Editing a minibinder against a bacterial Rrf2 family regulator

The target was a bacterial transcriptional regulator of the Rrf2 family. Its binding site combined helices, strands and loops, with hydrophobic patches lying among polar and charged side chains.

Target sequence: MKVKKSAAYALHALMYMVRHSTQLPATTDIIAKAEGIPSNYLAKIFQQLVKARFVKAVKTKNRGYVFARAPEEISLLELFEVMEGGPLFDDCFLRHCQCGGTQENCRIFSVWTDATKGVKEILEETTVAAAAWSHPEHRFLSLPESLAESKNKKTTKQDQLDTTVL

Starting binder, a helical protein of 79 residues: MDQKIAEKYLKRAEKLLKEIRKHAEDMSAEELRKIALKIAFIFNYLLVDLYEEMSPKLKARFAKNKEELAKLWKKYIEQ

Backbone model:
Amino acid sequence: MKVKKSAAYALHALMYMVRHSTQLPATTDIIAKAEGIPSNYLAKIFQQLVKARFVKAVKTKNRGYVFARAPEEISLLELFEVMEGGPLFDDCFLRHCQCGGTQENCRIFSVWTDATKGVKEILEETTVAAAAWSHPEHRFLSLPESLAESKNKKTTKQDQLDTTVL
Amino acid sequence: MDQKIAEKYLKRAEKLLKEIRKHAEDMSAEELRKIALKIAFIFNYLLVDLYEEMSPKLKARFAKNKEELAKLWKKYIEQ
Repeated sequence: MKVKKSAAYALHALMYMVRHSTQLPATTDIIAKAEGIPSNYLAKIFQQLVKARFVKAVKTKNRGYVFARAPEEISLLELFEVMEGGPLFDDCFLRHCQCGGTQENCRIFSVWTDATKGVKEILEETTVAAAAWSHPEHRFLSLPESLAESKNKKTTKQDQLDTTVL
Repeated sequence: MDQKIAEKYLKRAEKLLKEIRKHAEDMSAEELRKIALKIAFIFNYLLVDLYEEMSPKLKARFAKNKEELAKLWKKYIEQ
């Protein structure tokens, strides 16, 4: 099973932000250049990430994006399901079966569920922060797009910092 | 008041910076990364939600703490 290209770009962009946390806010143009991601595509990805409240835009003197949630609290499964637009592992392998197959009465369903259980658990237990520290630094080999100014989203007030610090 | 809240979080960040300064040689890389990310997240909150409410004195203190985190990050995290 492969995730969409947008999901892969989203993860690498967030891992960049973890590794360069003292240089945030970061624009999508800076991240795209560093990671080898097409700039216009990354801007669209960040619109999704803002909507999901993984990041937020900073519009003041230091334009760019920061994390809206602690990256140690964002699981890979959660990120990928947002980018995919739904659950990754809750369906039959065949995906179009409305035949009433279950774990107990369908060998295809049970084999798929068993084969993917460990992968789902690993993705649930792995955070964006943990992935960033265990991932070798490298970049995608696609051609860079132009360095256009990113469009900023409105900044949203957050009062959950106490849970992050304590 | 937002000024009082900003000082509260800046003090928390300063305590965490002190822990790194005193104990970094005894901490694992994972422990250092976790504490450093907590500090960075506090700074995101201060910058995004509270900065315009901070006094010039508190802004200067914030800037000093950001510079210190950047130095510790380069020394212990980027290695």

All structures and outcomes here were predicted by computation, and no affinity was measured.

At the start, the binder's second helix supplied most of the interface. Its Arg33 lay against target Trp133, Leu37 against target Val18, Glu72 and Trp133, and Phe41 across target Phe67 through Ala70. Further along, Asn44 met target Val66, Leu47 met target Pro25, and Val48 rested on target Lys56, which formed a salt bridge with binder Asp49. From the third helix, Leu69 touched target Thr22 and Ile77 touched target Trp133, while Trp73 covered target Ser21, Thr22 and Trp133 and hydrogen-bonded to the backbone of target Arg19. Each candidate was made by editing the working design, the best binder up to that point.

The first candidate put histidine in place of Arg33, and against the starting design it lost on predicted affinity. Arginine had lain against target Trp133, whereas the variant could not be placed reliably on the target. A shorter, mostly neutral histidine may be a poor substitute for a long cation beside an aromatic ring.

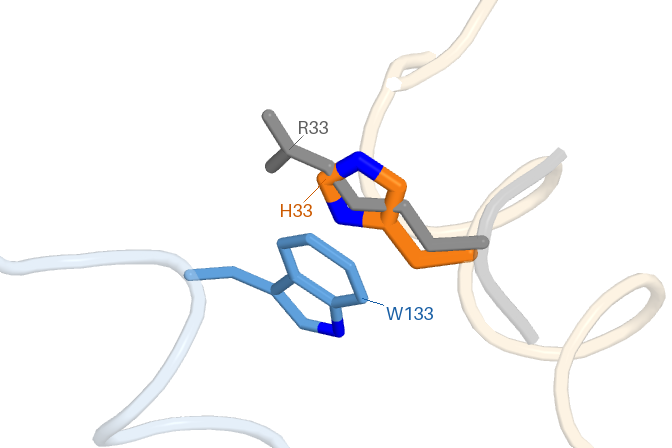
Histidine in place of binder Arg33 near target Trp133, with the old side chain gray, the new one orange and the target residue blue. Dashes in these pictures mark polar contacts in a single prediction; the text counts only contacts that most of the models share.

In the model, serine in place of Arg33 with alanine in place of Glu52 appeared to leave the binder far worse at binding. No dependable complex emerged. Serine is probably too short to cover target Trp133 as arginine had. Glu52, further along the second helix, had no stable contact, but its replacement may also have contributed.

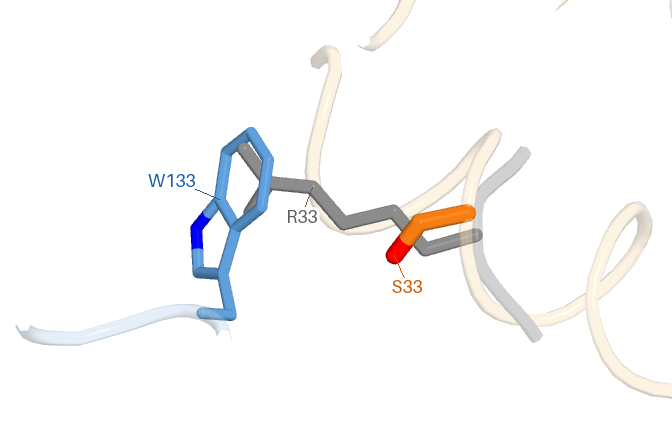
Serine in place of binder Arg33, with target Trp133.

When introduced together, isoleucine in place of Val48 and aspartate in place of Glu52 impaired predicted binding. Valine had rested on target Lys56, and the variant's position was uncertain. Both edits preserved the chemistry while changing the size by one carbon, suggesting that fit mattered at this end of the helix, though either could have been responsible.

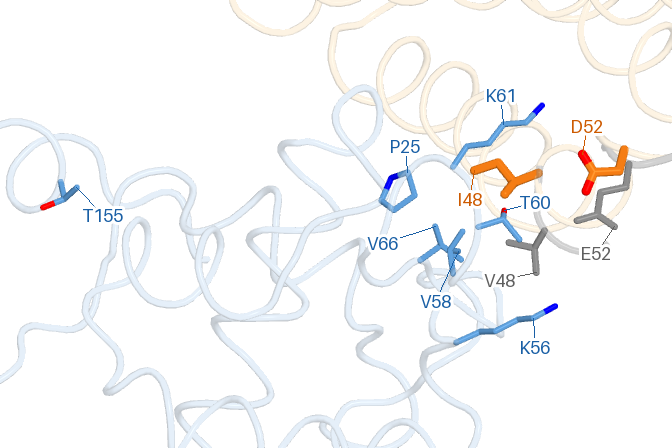
Isoleucine in place of binder Val48 and aspartate in place of Glu52, with target residues including Lys56, Val58 and Thr60.

By the model's reckoning, the candidate with aspartate in place of Asn44 and phenylalanine in place of Tyr45 bound about as well as the working design. Aspartate kept the contact with target Val66, and neither ring at position 45 engaged the target consistently. The binder shifted, bringing its Ala40 against target Ser21 without evident benefit, and the edits were not kept.

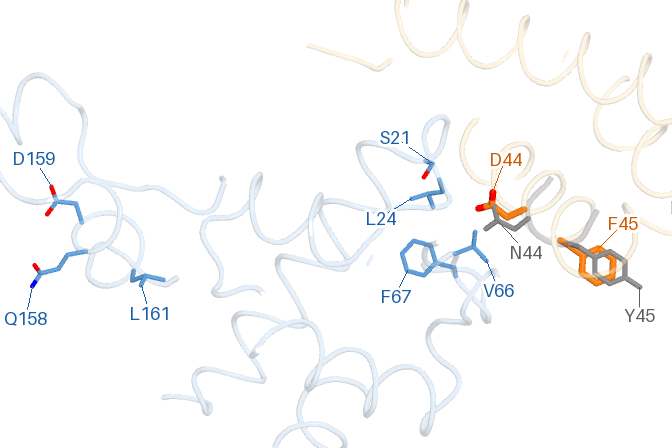
Aspartate in place of binder Asn44 and phenylalanine in place of Tyr45, with target residues including Ser21, Leu24, Val66 and Phe67.

With tyrosine in place of Arg12, the binder was predicted to perform on a par with the working design. Neither side chain at this first-helix position held a lasting contact with the target, which may explain why the exchange mattered little even though the binder moved. Arginine stayed.

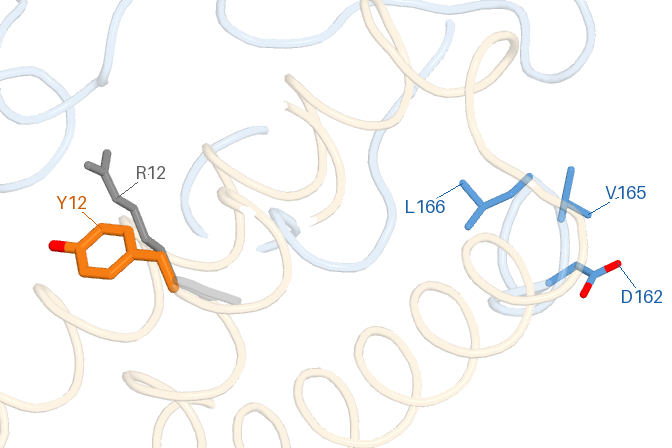
Tyrosine in place of binder Arg12, with target Asp162, Val165 and Leu166.

Glutamate in place of Lys34 gave what was probably, in the model, an equally good binder. Both side chains, on the second helix, only grazed target Glu72. Reversing a charge beside a carboxylate can be costly, so the tie suggested that this pair was too loosely associated to matter. The edit was set aside.

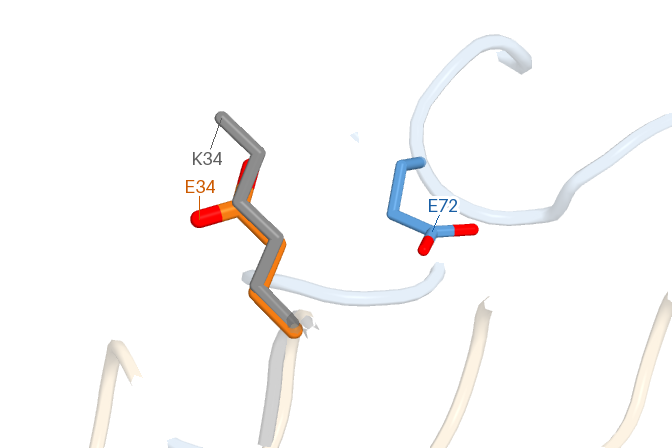
Glutamate in place of binder Lys34, with target Glu72.

One helical turn along, asparagine in place of Lys38 tied with the working design on predicted affinity. Lysine had held no persistent contact, and asparagine merely brushed target Glu72 as the binder shifted. Apparently little was lost or gained, and the starting sequence remained the working design.

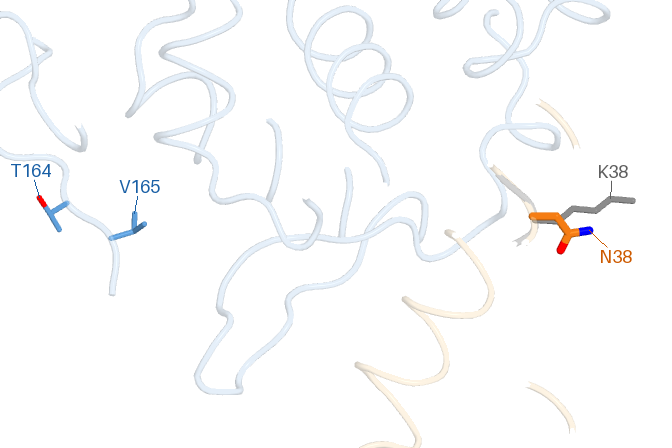
Asparagine in place of binder Lys38, with target Thr164 and Val165.

In the model, asparagine in place of Ala40 with leucine in place of Val48 appeared to leave the binder worse at binding. Alanine had just reached target Ser21 and valine had lain against target Lys56, but the variant had no well-defined placement. Both edits added bulk to the second helix, so crowding was plausible, as with the earlier isoleucine at position 48. Neither edit was tested alone.

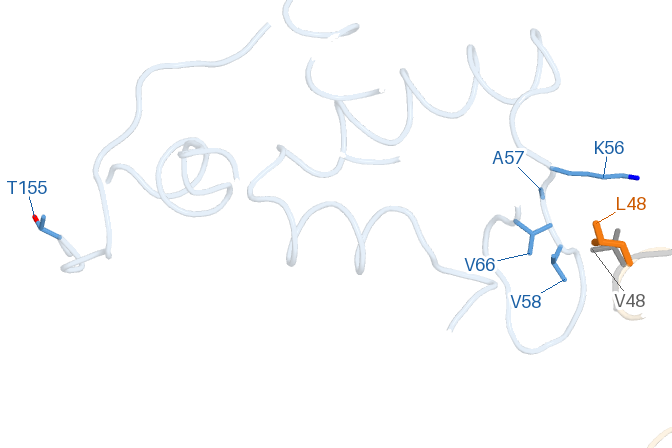
Leucine in place of binder Val48, with target residues including Lys56, Val58 and Val66.

Introduced on its own, serine in place of Tyr45 improved predicted binding. Neither residue made a sustained target contact, so direct interactions did not explain the gain. Binder Ala40 settled against target Ser21, but that had also happened in a tie. Since the phenylalanine candidate had brought no benefit, removing the bulky ring may have let the second helix sit more comfortably. This became the working design.

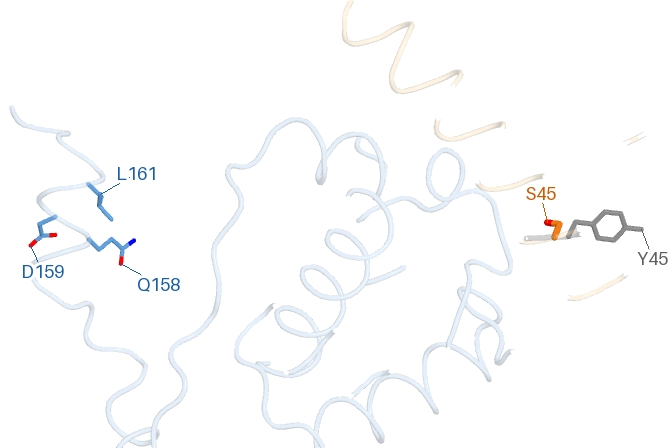
Serine in place of binder Tyr45, with target Gln158, Asp159 and Leu161.

Arginine in place of Lys38 with isoleucine in place of binder Ala70 made, by the model's reckoning, a stronger binder than the working design. Lysine had by now been skimming target Glu72, and arginine, with its broad guanidinium group, formed a salt bridge there. On the third helix, isoleucine rested against target Thr22, which alanine had scarcely reached. Binder Asn44 also gained a hydrogen bond to the backbone of target Ser21. Longer reach may have helped at either position, and both edits were carried forward alongside Ser45.

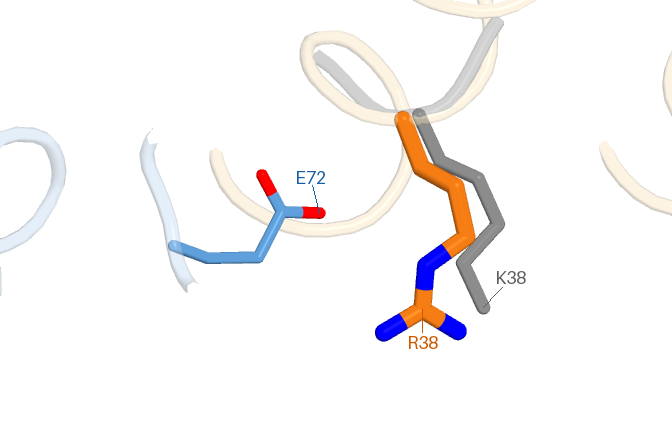
Arginine in place of binder Lys38, with target Glu72.

The form with phenylalanine in place of Leu37 and glutamate in place of Trp73 was predicted to perform far worse than the working design. Leucine had nestled against target Val18 and Pro71, and tryptophan had spanned target Ser21, Thr22 and Trp133. The variant could not be positioned with any certainty. A rigid ring may have crowded the first patch, or a small carboxylate may have left the second uncovered.

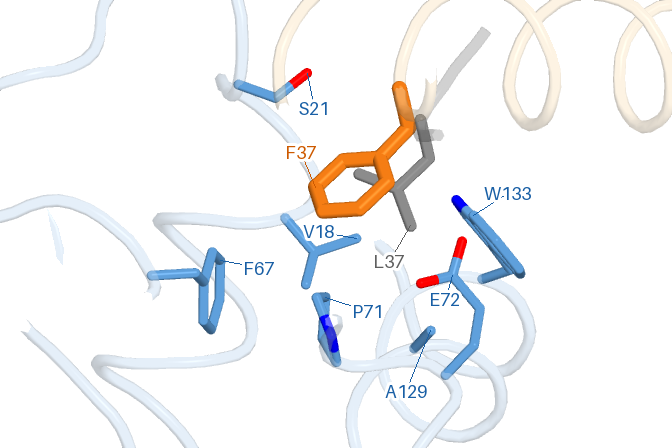
Phenylalanine in place of binder Leu37, with target residues including Val18, Pro71 and Trp133.

Arginine in place of Lys64 probably gave as good a binder as the working design, according to the prediction. This third-helix position had no regular target partner before or after, and the charge was unchanged, so there was little reason for a difference. Lysine was retained.

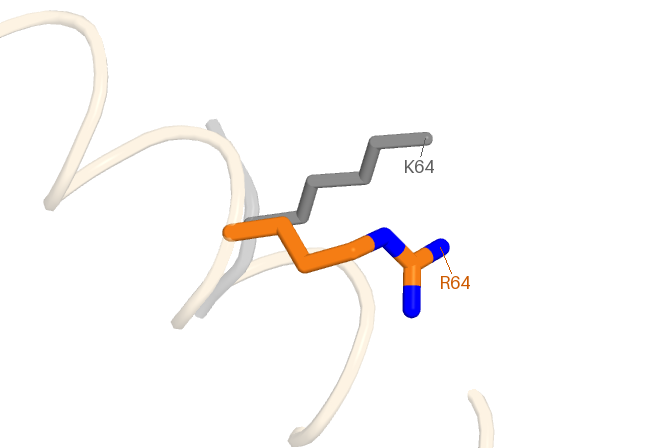
Arginine in place of binder Lys64, with no target residue near enough to draw.

The candidate with threonine in place of Phe41 and tyrosine in place of Asp49 lost heavily on predicted affinity. Phenylalanine had covered target Phe67, Ala68, Arg69 and Ala70, while aspartate had paired with target Lys56. No trustworthy arrangement was found afterward. Threonine lacks the broad flat surface and tyrosine the negative charge, so either loss, or both, could account for the drop.

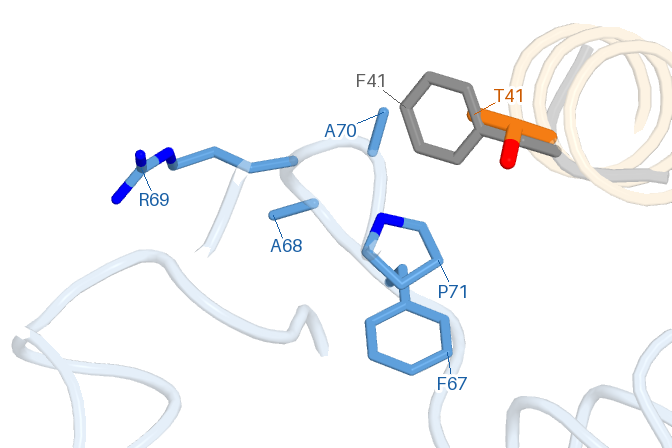
Threonine in place of binder Phe41, overlaid on the earlier design's pose, with target Phe67 through Pro71.

In the model, glutamate in place of Leu37 with valine in place of Arg38 appeared to leave the binder much worse at binding. Leucine had contacted target Val18 and Pro71, arginine had bridged to target Glu72, and the variant's placement was unresolved. The pair put an acid at a hydrophobic patch while removing the neighboring positive charge, probably an unfavorable combination so near a target carboxylate.

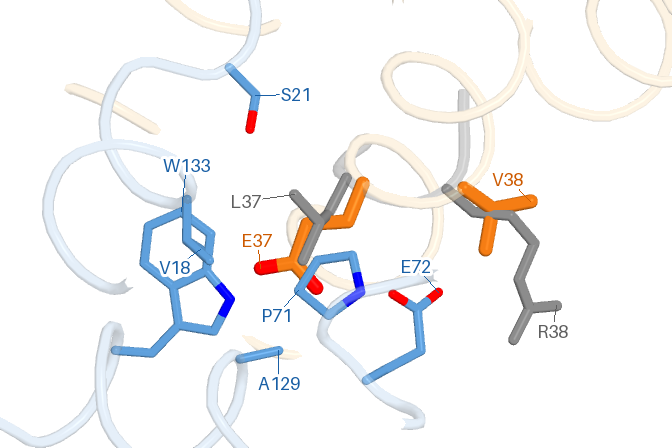
Glutamate in place of binder Leu37 and valine in place of Arg38, with target residues including Val18, Pro71 and Glu72.

When introduced into this binder, methionine in place of Leu37 and glutamine in place of Leu47 impaired predicted binding. The binder shifted, and methionine kept target Val18 while exchanging target Pro71 for Ala129 and Trp133. Polar glutamine lost the contact that leucine had made with target Pro25. A flexible hydrophobic residue could evidently be accommodated at position 37, but its cost could not be separated from that of the glutamine.

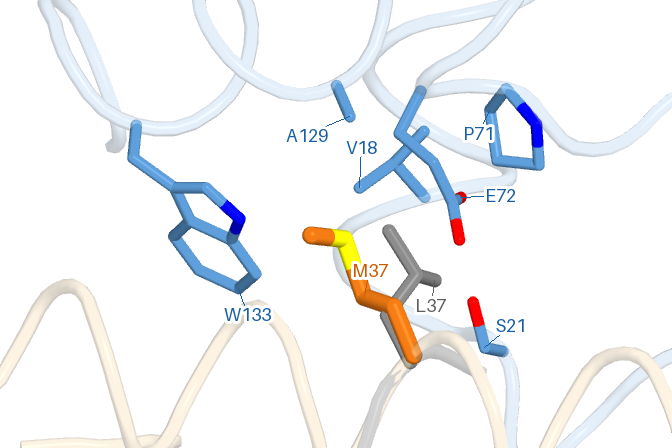
Methionine in place of binder Leu37, with target residues including Val18, Pro71, Ala129 and Trp133.

By the model's reckoning, the candidate with glycine in place of Met1 and glutamate in place of Tyr51 bound more strongly than the working design. Neither position, in the terminal loop and second helix respectively, held the target steadily before or after. Elsewhere, binder Asn44 gained contact with target Leu24, and Ser45 formed hydrogen bonds through its own backbone to target Lys56 and also to the backbone of target Phe67. Binder Val48 drew away from target Lys56 and Val66. The benefit seemed indirect and could not be assigned to one edit. Both entered the working design.

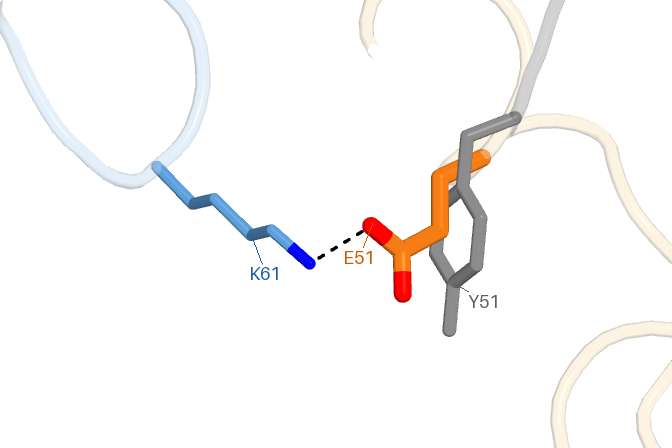
Glutamate in place of binder Tyr51, with target Lys61.

With phenylalanine in place of Glu52, the binder was predicted to perform far worse than the working design. Glutamate had only brushed target Thr60, and phenylalanine found no lasting partner. Binder Leu47 regained target Pro25, and Val48 regained target Lys56 and Val66, but the Ser45 hydrogen bonds and the contact between Asn44 and target Leu24 disappeared. Replacing the acid with a bulky ring apparently undid the preceding rearrangement, and the recovered packing did not compensate.

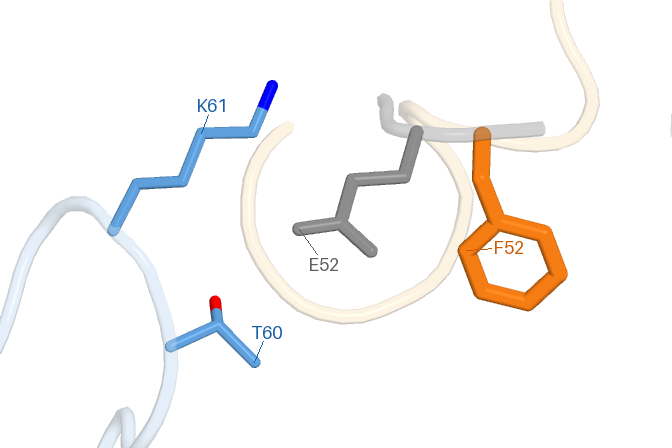
Phenylalanine in place of binder Glu52, with target Thr60 and Lys61.

The best design overall therefore carried Gly1, Arg38, Ser45, Glu51 and Ile70. It was predicted to bind far better than the start, and its interface was modelled with confidence.

Final sequence: GDQKIAEKYLKRAEKLLKEIRKHAEDMSAEELRKIALRIAFIFNSLLVDLEEEMSPKLKARFAKNKEELIKLWKKYIEQ

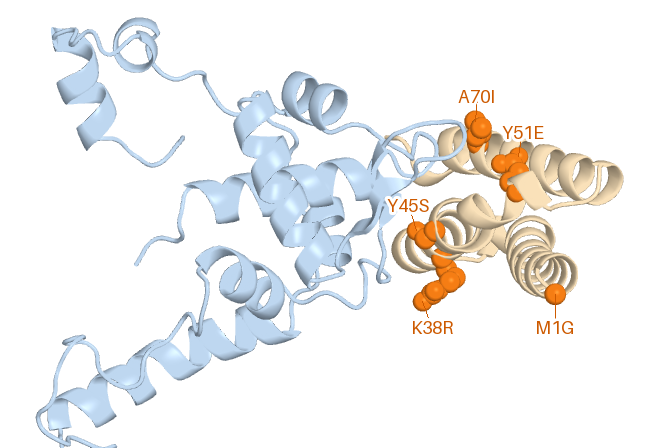
The whole final complex, with the target pale blue, the binder pale orange and side chains that differ from the start as orange spheres.

For this target, the predictions favored an interface carried by the binder's second and third helices. Its center was hydrophobic, with leucine at 37 against target Val18 and Pro71, an aromatic ring at 41 across target Phe67 through Ala70, and tryptophan at 73 over target Ser21, Thr22 and Trp133. Aliphatic residues at 69 and 70 met target Thr22, while isoleucine at 77 and a long arginine at 33 met target Trp133.

Beside that center, they favored compact polar residues: asparagine at 44 and serine at 45 for hydrogen bonds to the target backbone, and aspartate at 49 for target Lys56. A small valine at 48 ended against target Val58. Arginine at 38 and glutamate at 51 each arrived in a favorable pair, though neither was among the final interface's firm contacts.

The predictions argued against shortening Arg33, keeping a ring at 45, or replacing Glu52, despite its slight contact. On the less certain evidence of paired edits, they also disfavored enlarging Val48, putting charge or a ring at 37, and giving up the aromatic residues at 41 and 73 or the acid at 49.